The target is a transporter from Gammaproteobacteria. The site examined here combines a few short strands with neighbouring loops, and offers hydrophobic side chains, exposed backbone and several acidic residues.

Target sequence: MLSLSYQHSQGDIIVDQSLPVTGVDSNIDYLQLSFQRTFDFAGRTTTFSAIQLASDGTTTGTIDGEEVSRRTVGLGDTTLRWAVNLMGAPAMDRKGFAAMRANPEPILGASLSITAPTGEYDEDRVINLGGNRWVAKPGVGLIYPLSARWLLESEISVAFFQDNDEFVGSTREQEPILNAQLHLIRRFDRGFWAALDANYYVGGRTHVDGLRNQDLQRNSRFGATVVYPLVPGHALRLSGSTGTVTESGGDYELFSLSWIHVF

The binder is a nanobody, numbered sequentially along its chain, and starts as: EVQLVESGGGVVQPGGSLRLSCAASGSIRGELVMAWYRQAPGKQRELVALILRDGRTNSADSVKGRFTISRVNAKDTVYLQMNSLRPEDTALYYCYMRRLVGFYVVRYWGQGTLVTVSS

Structure prediction before any mutation:
């Protein structure tokens, strides 16, 4: 599977709390390319994904009463993801897929995402496209068929962060982030489906030069997704999401339009 | 356009005290941190103490309990109180600042003030 996505976000994209920037507002356009392949590994259905993001955004804010603005264009970090079905779905060929569609059953899976510090980064900039650190995010997920046309998908994951020792002249450490996702999916005919999406994450408090920040993240995001089939092997995905911020983290609107090619 | 001017260096006996002062002239908008560094002959420049914009401080292990960094907000001045001085504290002491200009970090160094600890 190959997908090309356009995304737009608008709102308060958090810069580090240790920085004297207030009234932050960002308008960011993203272009994302994603590759995904499913295969058999040791008798288990395994999915590999590669994700590359590019963005063009303008961020405005205030520093000690002076308005400032910055446009940043370039590549974000590369993410690789592996997912393995642990229970409920053996290695899939055409016959296995057909049998599973006839008698759907819960699927338990494990995943690992690795984000590499490959994005554009300048240690003297506040606004960067890359994080300048490795991130590892192990997770477990459950796909539960509620009926022939309704699915419940859930995932719990924890992101672990390498330190960034090139953070505006300092070393920045970040505590793990716990993430929980829930998706309620309604399937229609011929590959048309819609979902309600919920995401909750907590943690991620930072330390800069050994000094603890007051930037614990505790955020919820809610959204909806629609996948509309165009022709065989091609679909469009639209999604929108919004969120809230309790202590630190982004408070923004996100829109996404994707072209999906299954081959 | 920030200039950092140090003062208060001098010669002192072991166990003595000195107070270094650093005055910033010009705009300090977007200041992130002010700090003291030192460089002894033949050694690399090392951080001594820093003070963040919100008043939080940190110091090198070699000077903890002996050196204290402080700030007078209204005067844009940072002090380093050095107590229980040792011969190994002999160095050129530099004032340092980082600030944001736009969304970009700019660094400033003072000319340095010499501290000599000898009997």
């Amino acid at each position: 599977m190959l997908s090309l996505s356009y995304q737009h976000s608008q709102g308060d994209i958090i810069v580090d709390q240790s920085l004297p920037v207030t009234g932050v507002d960002s308008n960011i356009d993203y272009l994302q390319l994603s590759f995904q392949r499913t295969f058999d590994f040791a008798g288990r259905t395994t999915t590999f994904s590669a994700i590359q993001l590019a963005s063009d955004g303008t961020t405005t804010g205030t520093i000690d009463g002076e308005e400032v603005s910055r446009r940043t264009v370039g590549l974000g970090d590369t993410t690789l993801r592996w997912a393995v079905n642990l229970m409920g779905a053996p290695a899939m060929d055409r016959k296995g897929f057909a049998a599973m569609r006839a008698n759907p059953e819960p699927i338990l899976g494990a995943s690992l995402s690795i984000t590499a510090p490959t994005g554009e980064y300048d240690e003297d900039r506040v606004i960067n496209l890359g994080g300048n650190r490795w991130v590892a995010k192990p997770g477990v997920g459950l796909i539960y068929p509620l009926s022939a046309r309704w699915l419940l998908e859930s995932e719990i994951s924890v992101a672990f962060f390498q330190d960034n020792d090139e953070f505006v002249g300092s070393t920045r450490e970040q505590e793990p982030i716990l993430n929980a996702q829930l998706h309620l999916i309604r399937r229609f005919d011929r590959g048309f489906w819609a979902a309600l999406d919920a995401n909750y994450y907590v943690g991620g408090r930072t330390h800069v030069d050994g000094l603890r920040n007051q930037d614990l993240q505790r955020n919820s995001r809610f959204g909806a997704t629609v996948v509309y089939p165009l022709v065989p092997g091609h679909a469009l995905r639209l999604s929108g999401s919004t969120g809230t911020v309790t202590e630190s983290g982004g408070d923004y609107e996100l829109f996404s339009l994707s072209w999906i090619h299954v081959f | 356009e920030v200039q950092l001017v140090e003062s208060g260096g001098g010669v002192v006996q072991p166990g003595g005290s000195l107070r270094l002062s650093c005055a910033a002239s010009g705009s300090i908008r977007g200041e992130l941190v002010m700090a003291w560094y030192r460089q002894a002959p033949g050694k690399q420049r090392e951080l001594v103490a820093l003070i963040l914009r919100d008043g939080r401080t940190n110091s090198a292990d070699s000077v903890k309990g002996r050196f204290t960094i402080s700030r007078v907000n209204a005067k844009d001045t940072v002090y380093l109180q050095m107590n229980s001085l040792r011969p190994e504290d002999t160095a050129l002491y530099y004032c340092y600042m980082r600030r944001l200009v736009g969304f970009y970090v700019v660094r400033y160094w003072g000319q340095g003030t010499l501290v000599t600890v000898s009997s």

Every structure and outcome here reflects a computed view of the interface, not a laboratory measurement.

The first mutant, Arg98→Ile with Gly102→Pro in CDR3, leaves the nanobody a far weaker predicted binder than the starting design. Arg98 had hydrogen-bonded to target Ser170 and the backbone of Val168 and Gly169, while Gly102 grazed target Ile63 and Val68. Isoleucine cannot make those bonds and proline restricts the loop, but no reliable pose emerges to show which matters.

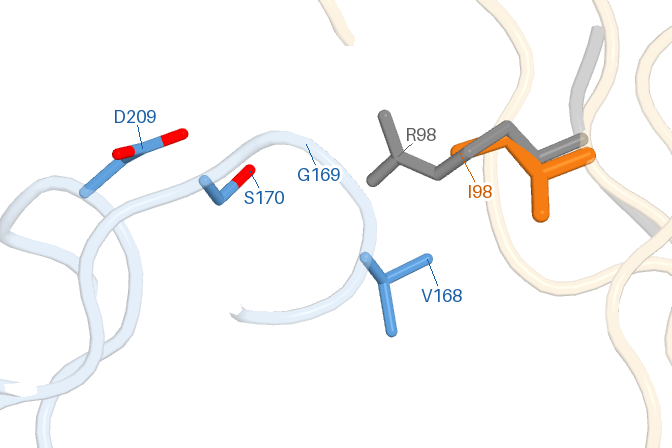
Arg98→Ile near target Val168, Gly169, Ser170 and Asp209, with the old side chain gray, the new one orange and target residues blue. Dashes in these pictures mark polar contacts in a single prediction; some don't hold up in repeat predictions, and the text doesn't count them.

For Glu31→Leu in CDR1 with Val105→Leu in CDR3, the predicted effect on affinity is beneficial. Position 31 still only brushes target Pro20 and Asp64. Position 105 keeps its backbone hydrogen bond to target Asp124 and its packing against Asp124 and Val168. Binder Arg56 and Asn58 even lose hydrogen bonds, so the contacts do not explain the gain. This mutant becomes the running best.

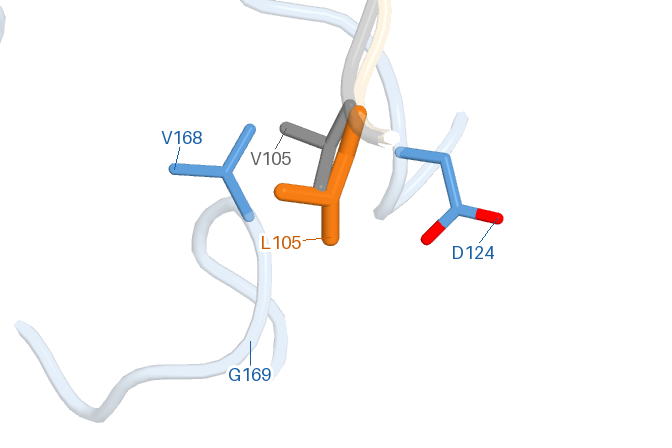
Val105→Leu beside target Asp124, Val168 and Gly169.

With Arg53→Tyr in CDR2 and Arg98→Lys and Leu100→Pro in CDR3, the target is predicted to be engaged less well than by the running best. Tyr53 reaches target Gln17 through Pro20 but gives up the salt bridge to Asp64. Lys98 still hydrogen-bonds to target Ser170. Pro100 retains target Ile63 but loses Pro20 and Val126, and binder Arg29 lets go of target Asp64 and Glu66. These losses plausibly outweigh the new contacts.

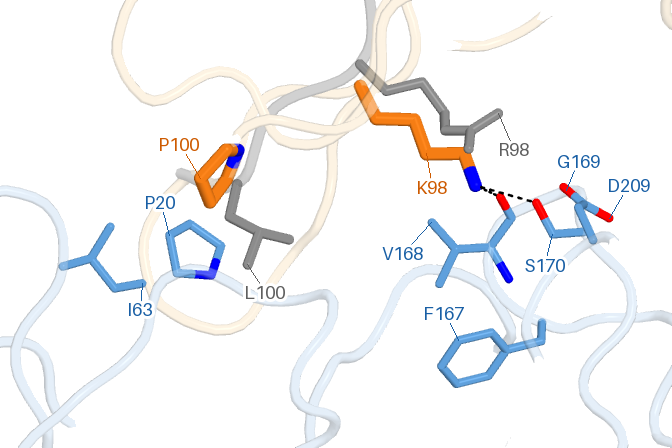
Arg98→Lys and Leu100→Pro among target Pro20, Ile63 and Phe167 to Ser170.

Next come Leu32→Val in CDR1 and Phe103→Trp in CDR3, and predicted binding holds. Val32 rests on target Leu19 and Pro20, as leucine did. Trp103 fills phenylalanine's pocket, lined by target residues including Val21, Val68, Arg70 and Val126, and additionally touches Gly61. The pocket appears to accept a larger ring, but the running best stays.

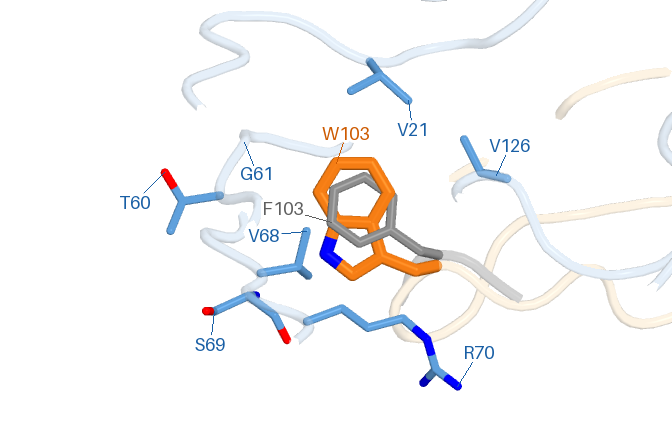
Phe103→Trp among target Val21, Thr60, Gly61, Val68, Ser69, Arg70 and Val126.

The computed effect of Tyr104→Arg with Leu105→Val, both in CDR3, is neutral. Tyr104 lay against target Arg125. Arginine instead packs on target Asp124 and forms a salt bridge with Asp122, but its charge sits near Arg125, so attraction and repulsion may cancel. Val105 keeps leucine's contacts. Neither mutation is kept.

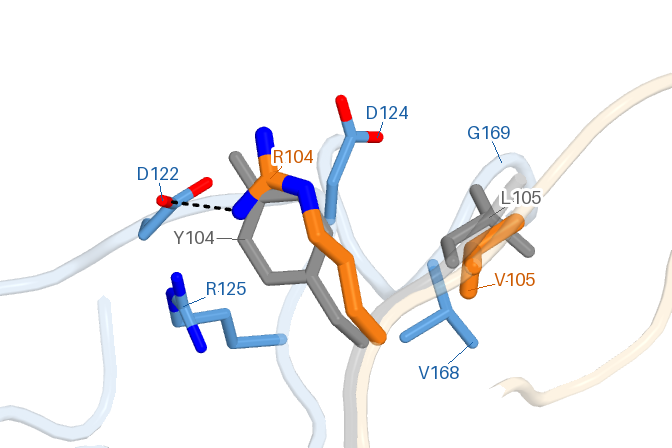
Tyr104→Arg and Leu105→Val near target Asp122, Asp124, Arg125, Val168 and Gly169.

Combining Arg56→Leu in CDR2 with Phe103→Asn and Leu105→Met in CDR3 gives a much weaker predicted binder, with no dependable pose. Arg56 had touched target Leu211 and hydrogen-bonded to the Arg212 backbone, and Leu105 had packed on target Asp124 and Val168. Small, polar asparagine seems a poor substitute for the ring at 103, though the three effects cannot be separated.

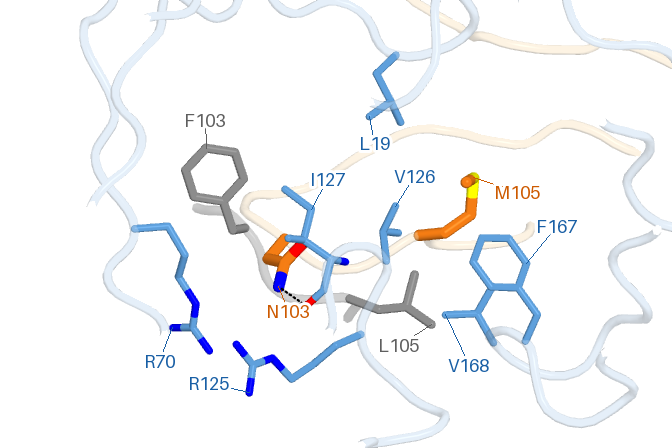
Phe103→Asn and Leu105→Met near target Leu19, Arg70, Arg125 to Ile127, Phe167 and Val168.

The expected effect on affinity of Gly30→Asn in CDR1 with Leu100→Tyr and Phe103→Ile in CDR3 is strongly detrimental. The complex cannot be modelled with confidence. Gly30 had made a backbone hydrogen bond to target Asp64, and Leu100 had nestled among target Pro20, Ile63 and Val126. Tyrosine may crowd that patch, while isoleucine may underfill the pocket at 103.

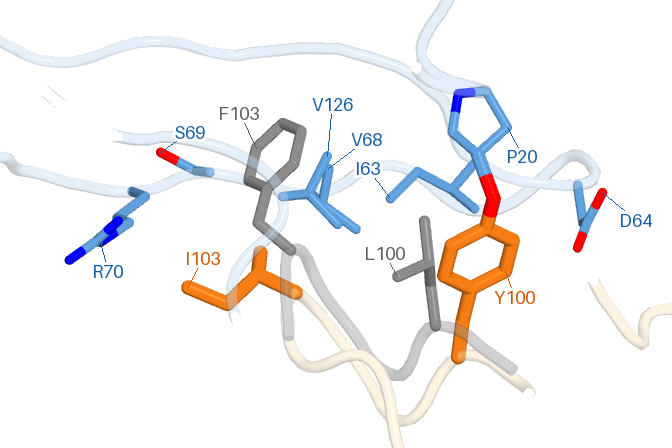
Leu100→Tyr and Phe103→Ile near target Pro20, Ile63, Asp64, Val68 to Arg70 and Val126.

With Arg98→Glu, Tyr104→Arg and Arg107→Lys in CDR3, modelled engagement is about as good as for the running best, which stays. Glu98 has no lasting contact with the target, Arg104 again sits between target Asp122 and Arg125, and Lys107 trades a salt bridge with target Asp124 for packing on Val168. Arg98 thus appears dispensable here, so its loss alone may not explain the first mutant.

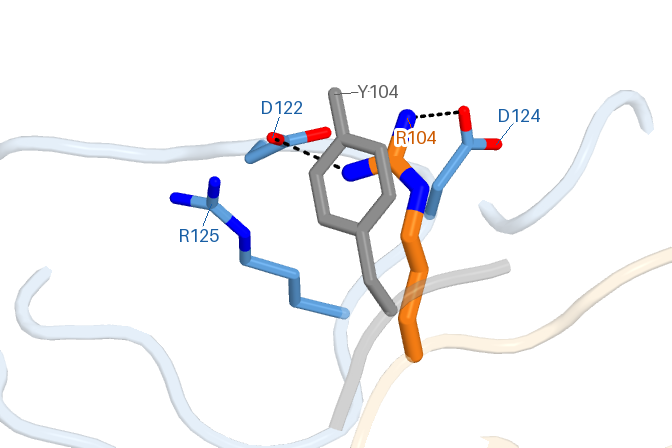
Tyr104→Arg beside target Asp122, Asp124 and Arg125.

When Ile28→Thr in CDR1 joins Tyr104→Arg and Arg107→Glu, predicted binding again holds. Position 28 only skims target Asp64 either way. Arg104 packs on target Asp124, near Arg125, this time without bridging to Asp122. Glu107 loses the salt bridge to target Asp124 and leans on Val168, which suggests that bridge is not essential. The running best is unchanged.

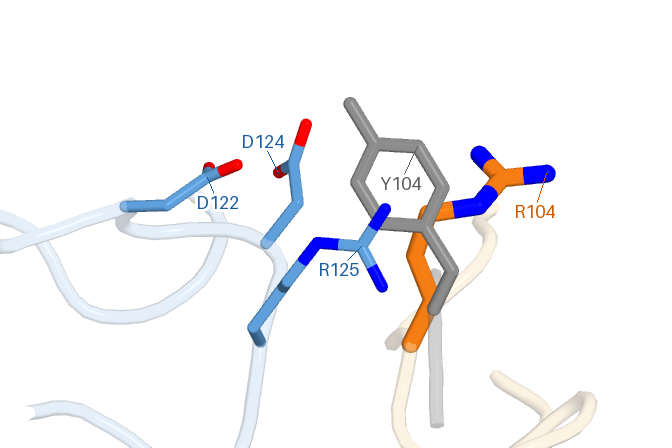
Tyr104→Arg with target Asp122, Asp124 and Arg125.

The predicted effect of Gly102→Leu alone is negative. Leucine turns a glancing contact with target Val68 into real packing, but binder Phe103 loses touch with target Thr59. Since the mutant carrying proline here also fared badly, this part of CDR3 may need glycine's small size or backbone freedom to seat the neighbouring ring.

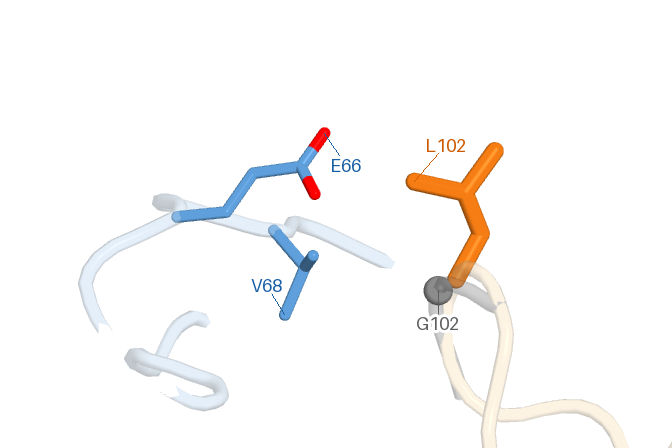
Gly102→Leu beside target Glu66 and Val68.

Arg29→Tyr and Val33→Ala in CDR1, with Leu52→Lys in CDR2, leave the nanobody a stronger predicted binder. Tyr29 packs on target Asp64, giving up arginine's hydrogen bond there and its salt bridge with Glu66. Position 33 makes no steady contact either way. Lys52 preserves leucine's packing on target Leu211 and adds a salt bridge to Asp209, while binder Arg56 and Asn58 regain their hydrogen bonds. Lysine's greasy stem and charged tip suit that loop, although the credit cannot be divided. All three mutations enter the running best.

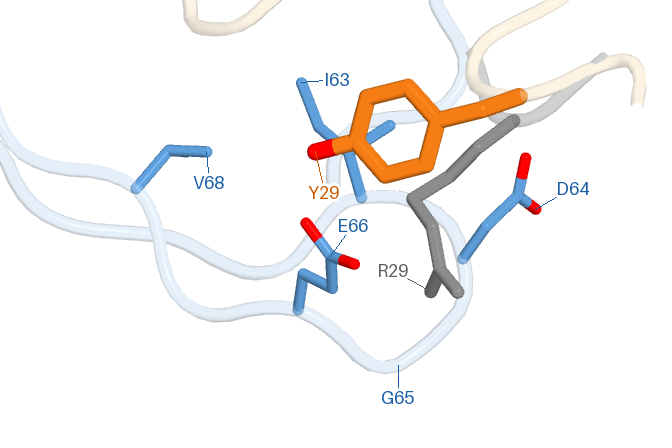
Arg29→Tyr near target Ile63 to Glu66 and Val68.

The computed effect on affinity of Leu32→Ile alone is beneficial, and it is carried forward. Both side chains pack on target Leu19 and Pro20, and binder Arg98 loses a hydrogen bond, so the contacts offer no clear explanation. Isoleucine may simply fit better, pairing leucine's size with the branching of valine, which showed no gain alongside Trp103.

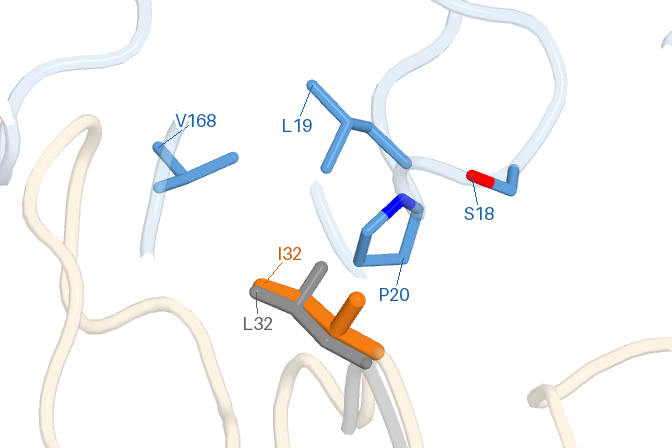
Leu32→Ile near target Ser18, Leu19, Pro20 and Val168.

With Tyr29→Arg, Ile32→Leu and Tyr104→Arg in place, predicted engagement is far worse than for the running best. Arg29 recovers its polar bonds to target Asp64 and Glu66 but loses tyrosine's packing on Ile63. Leu32 keeps the same partners, and Arg104 again meets both Asp122 and Arg125 of the target. Because Arg104 was tolerated in earlier mutants, the two reversions are the likelier cause.

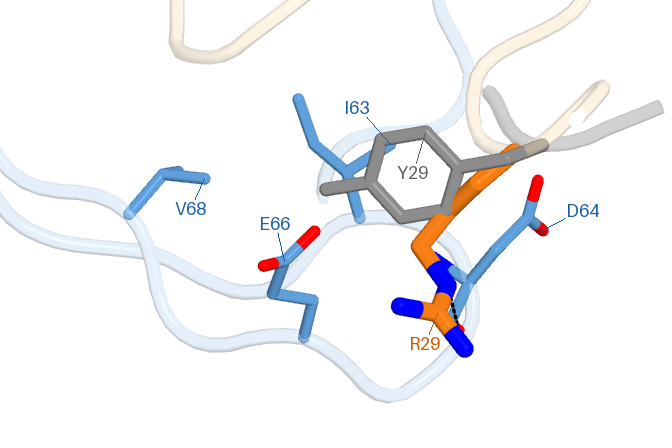
Tyr29→Arg near target Ile63, Asp64, Glu66 and Val68.

For Asp54→Glu in CDR2 with Leu100→Glu in CDR3, predicted binding worsens sharply and no trustworthy pose remains. Asp54 had no stable contact with the target, whereas Leu100 covered target Pro20, Ile63 and Val126. Placing a charge on that hydrophobic patch is the more probable cause, though it is not tested alone.

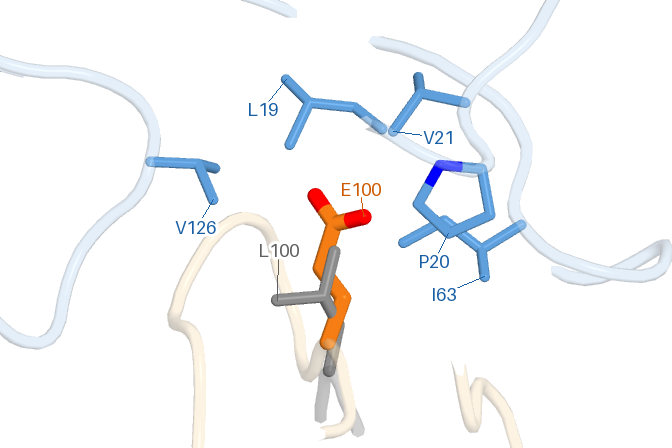
Leu100→Glu among target Leu19, Pro20, Val21, Ile63 and Val126.

The best design overall carries Arg29→Tyr, Glu31→Leu, Leu32→Ile, Val33→Ala, Leu52→Lys and Val105→Leu. It is predicted to bind far better than the start, through a confidently modelled interface.

Its sequence is: EVQLVESGGGVVQPGGSLRLSCAASGSIYGLIAMAWYRQAPGKQRELVALIKRDGRTNSADSVKGRFTISRVNAKDTVYLQMNSLRPEDTALYYCYMRRLVGFYLVRYWGQGTLVTVSS

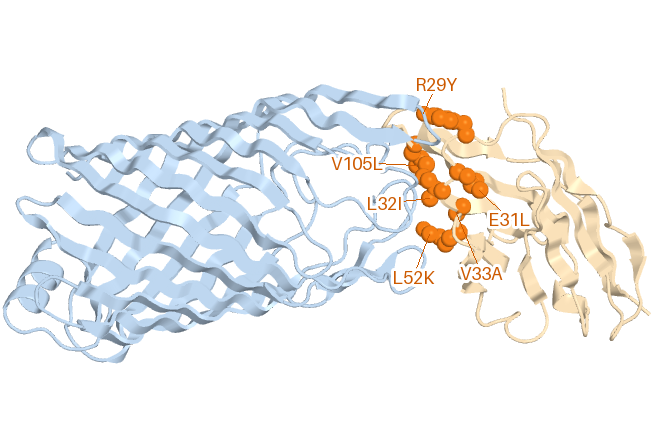
The final complex, with the target pale blue, the binder pale orange and side chains that differ from the start as orange spheres.

For this target, the predictions favor a hydrophobic CDR3 core: an aromatic ring at 103 in the pocket around target Val68 and Val126, leucine at 100 against target Pro20 and Ile63, and glycine at 102. Backbone hydrogen bonds from binder 103 and 105 to target Val126 and Asp124 support it. In CDR1 they favor isoleucine at 32 on target Leu19 and Pro20 and, less certainly, tyrosine at 29. In CDR2 the preferred design offers Lys52 and Arg53 to target Asp209 and Asp64, and Arg56 to the loop around target Leu211.

Binder positions 98, 104 and 107 appear tolerant of changes in charge, so a salt bridge is no guarantee of better predicted binding. The predictions argue against bulk at 102 and, from combined mutations only, against proline at 102, a non-aromatic residue at 103, and proline, tyrosine or glutamate at 100.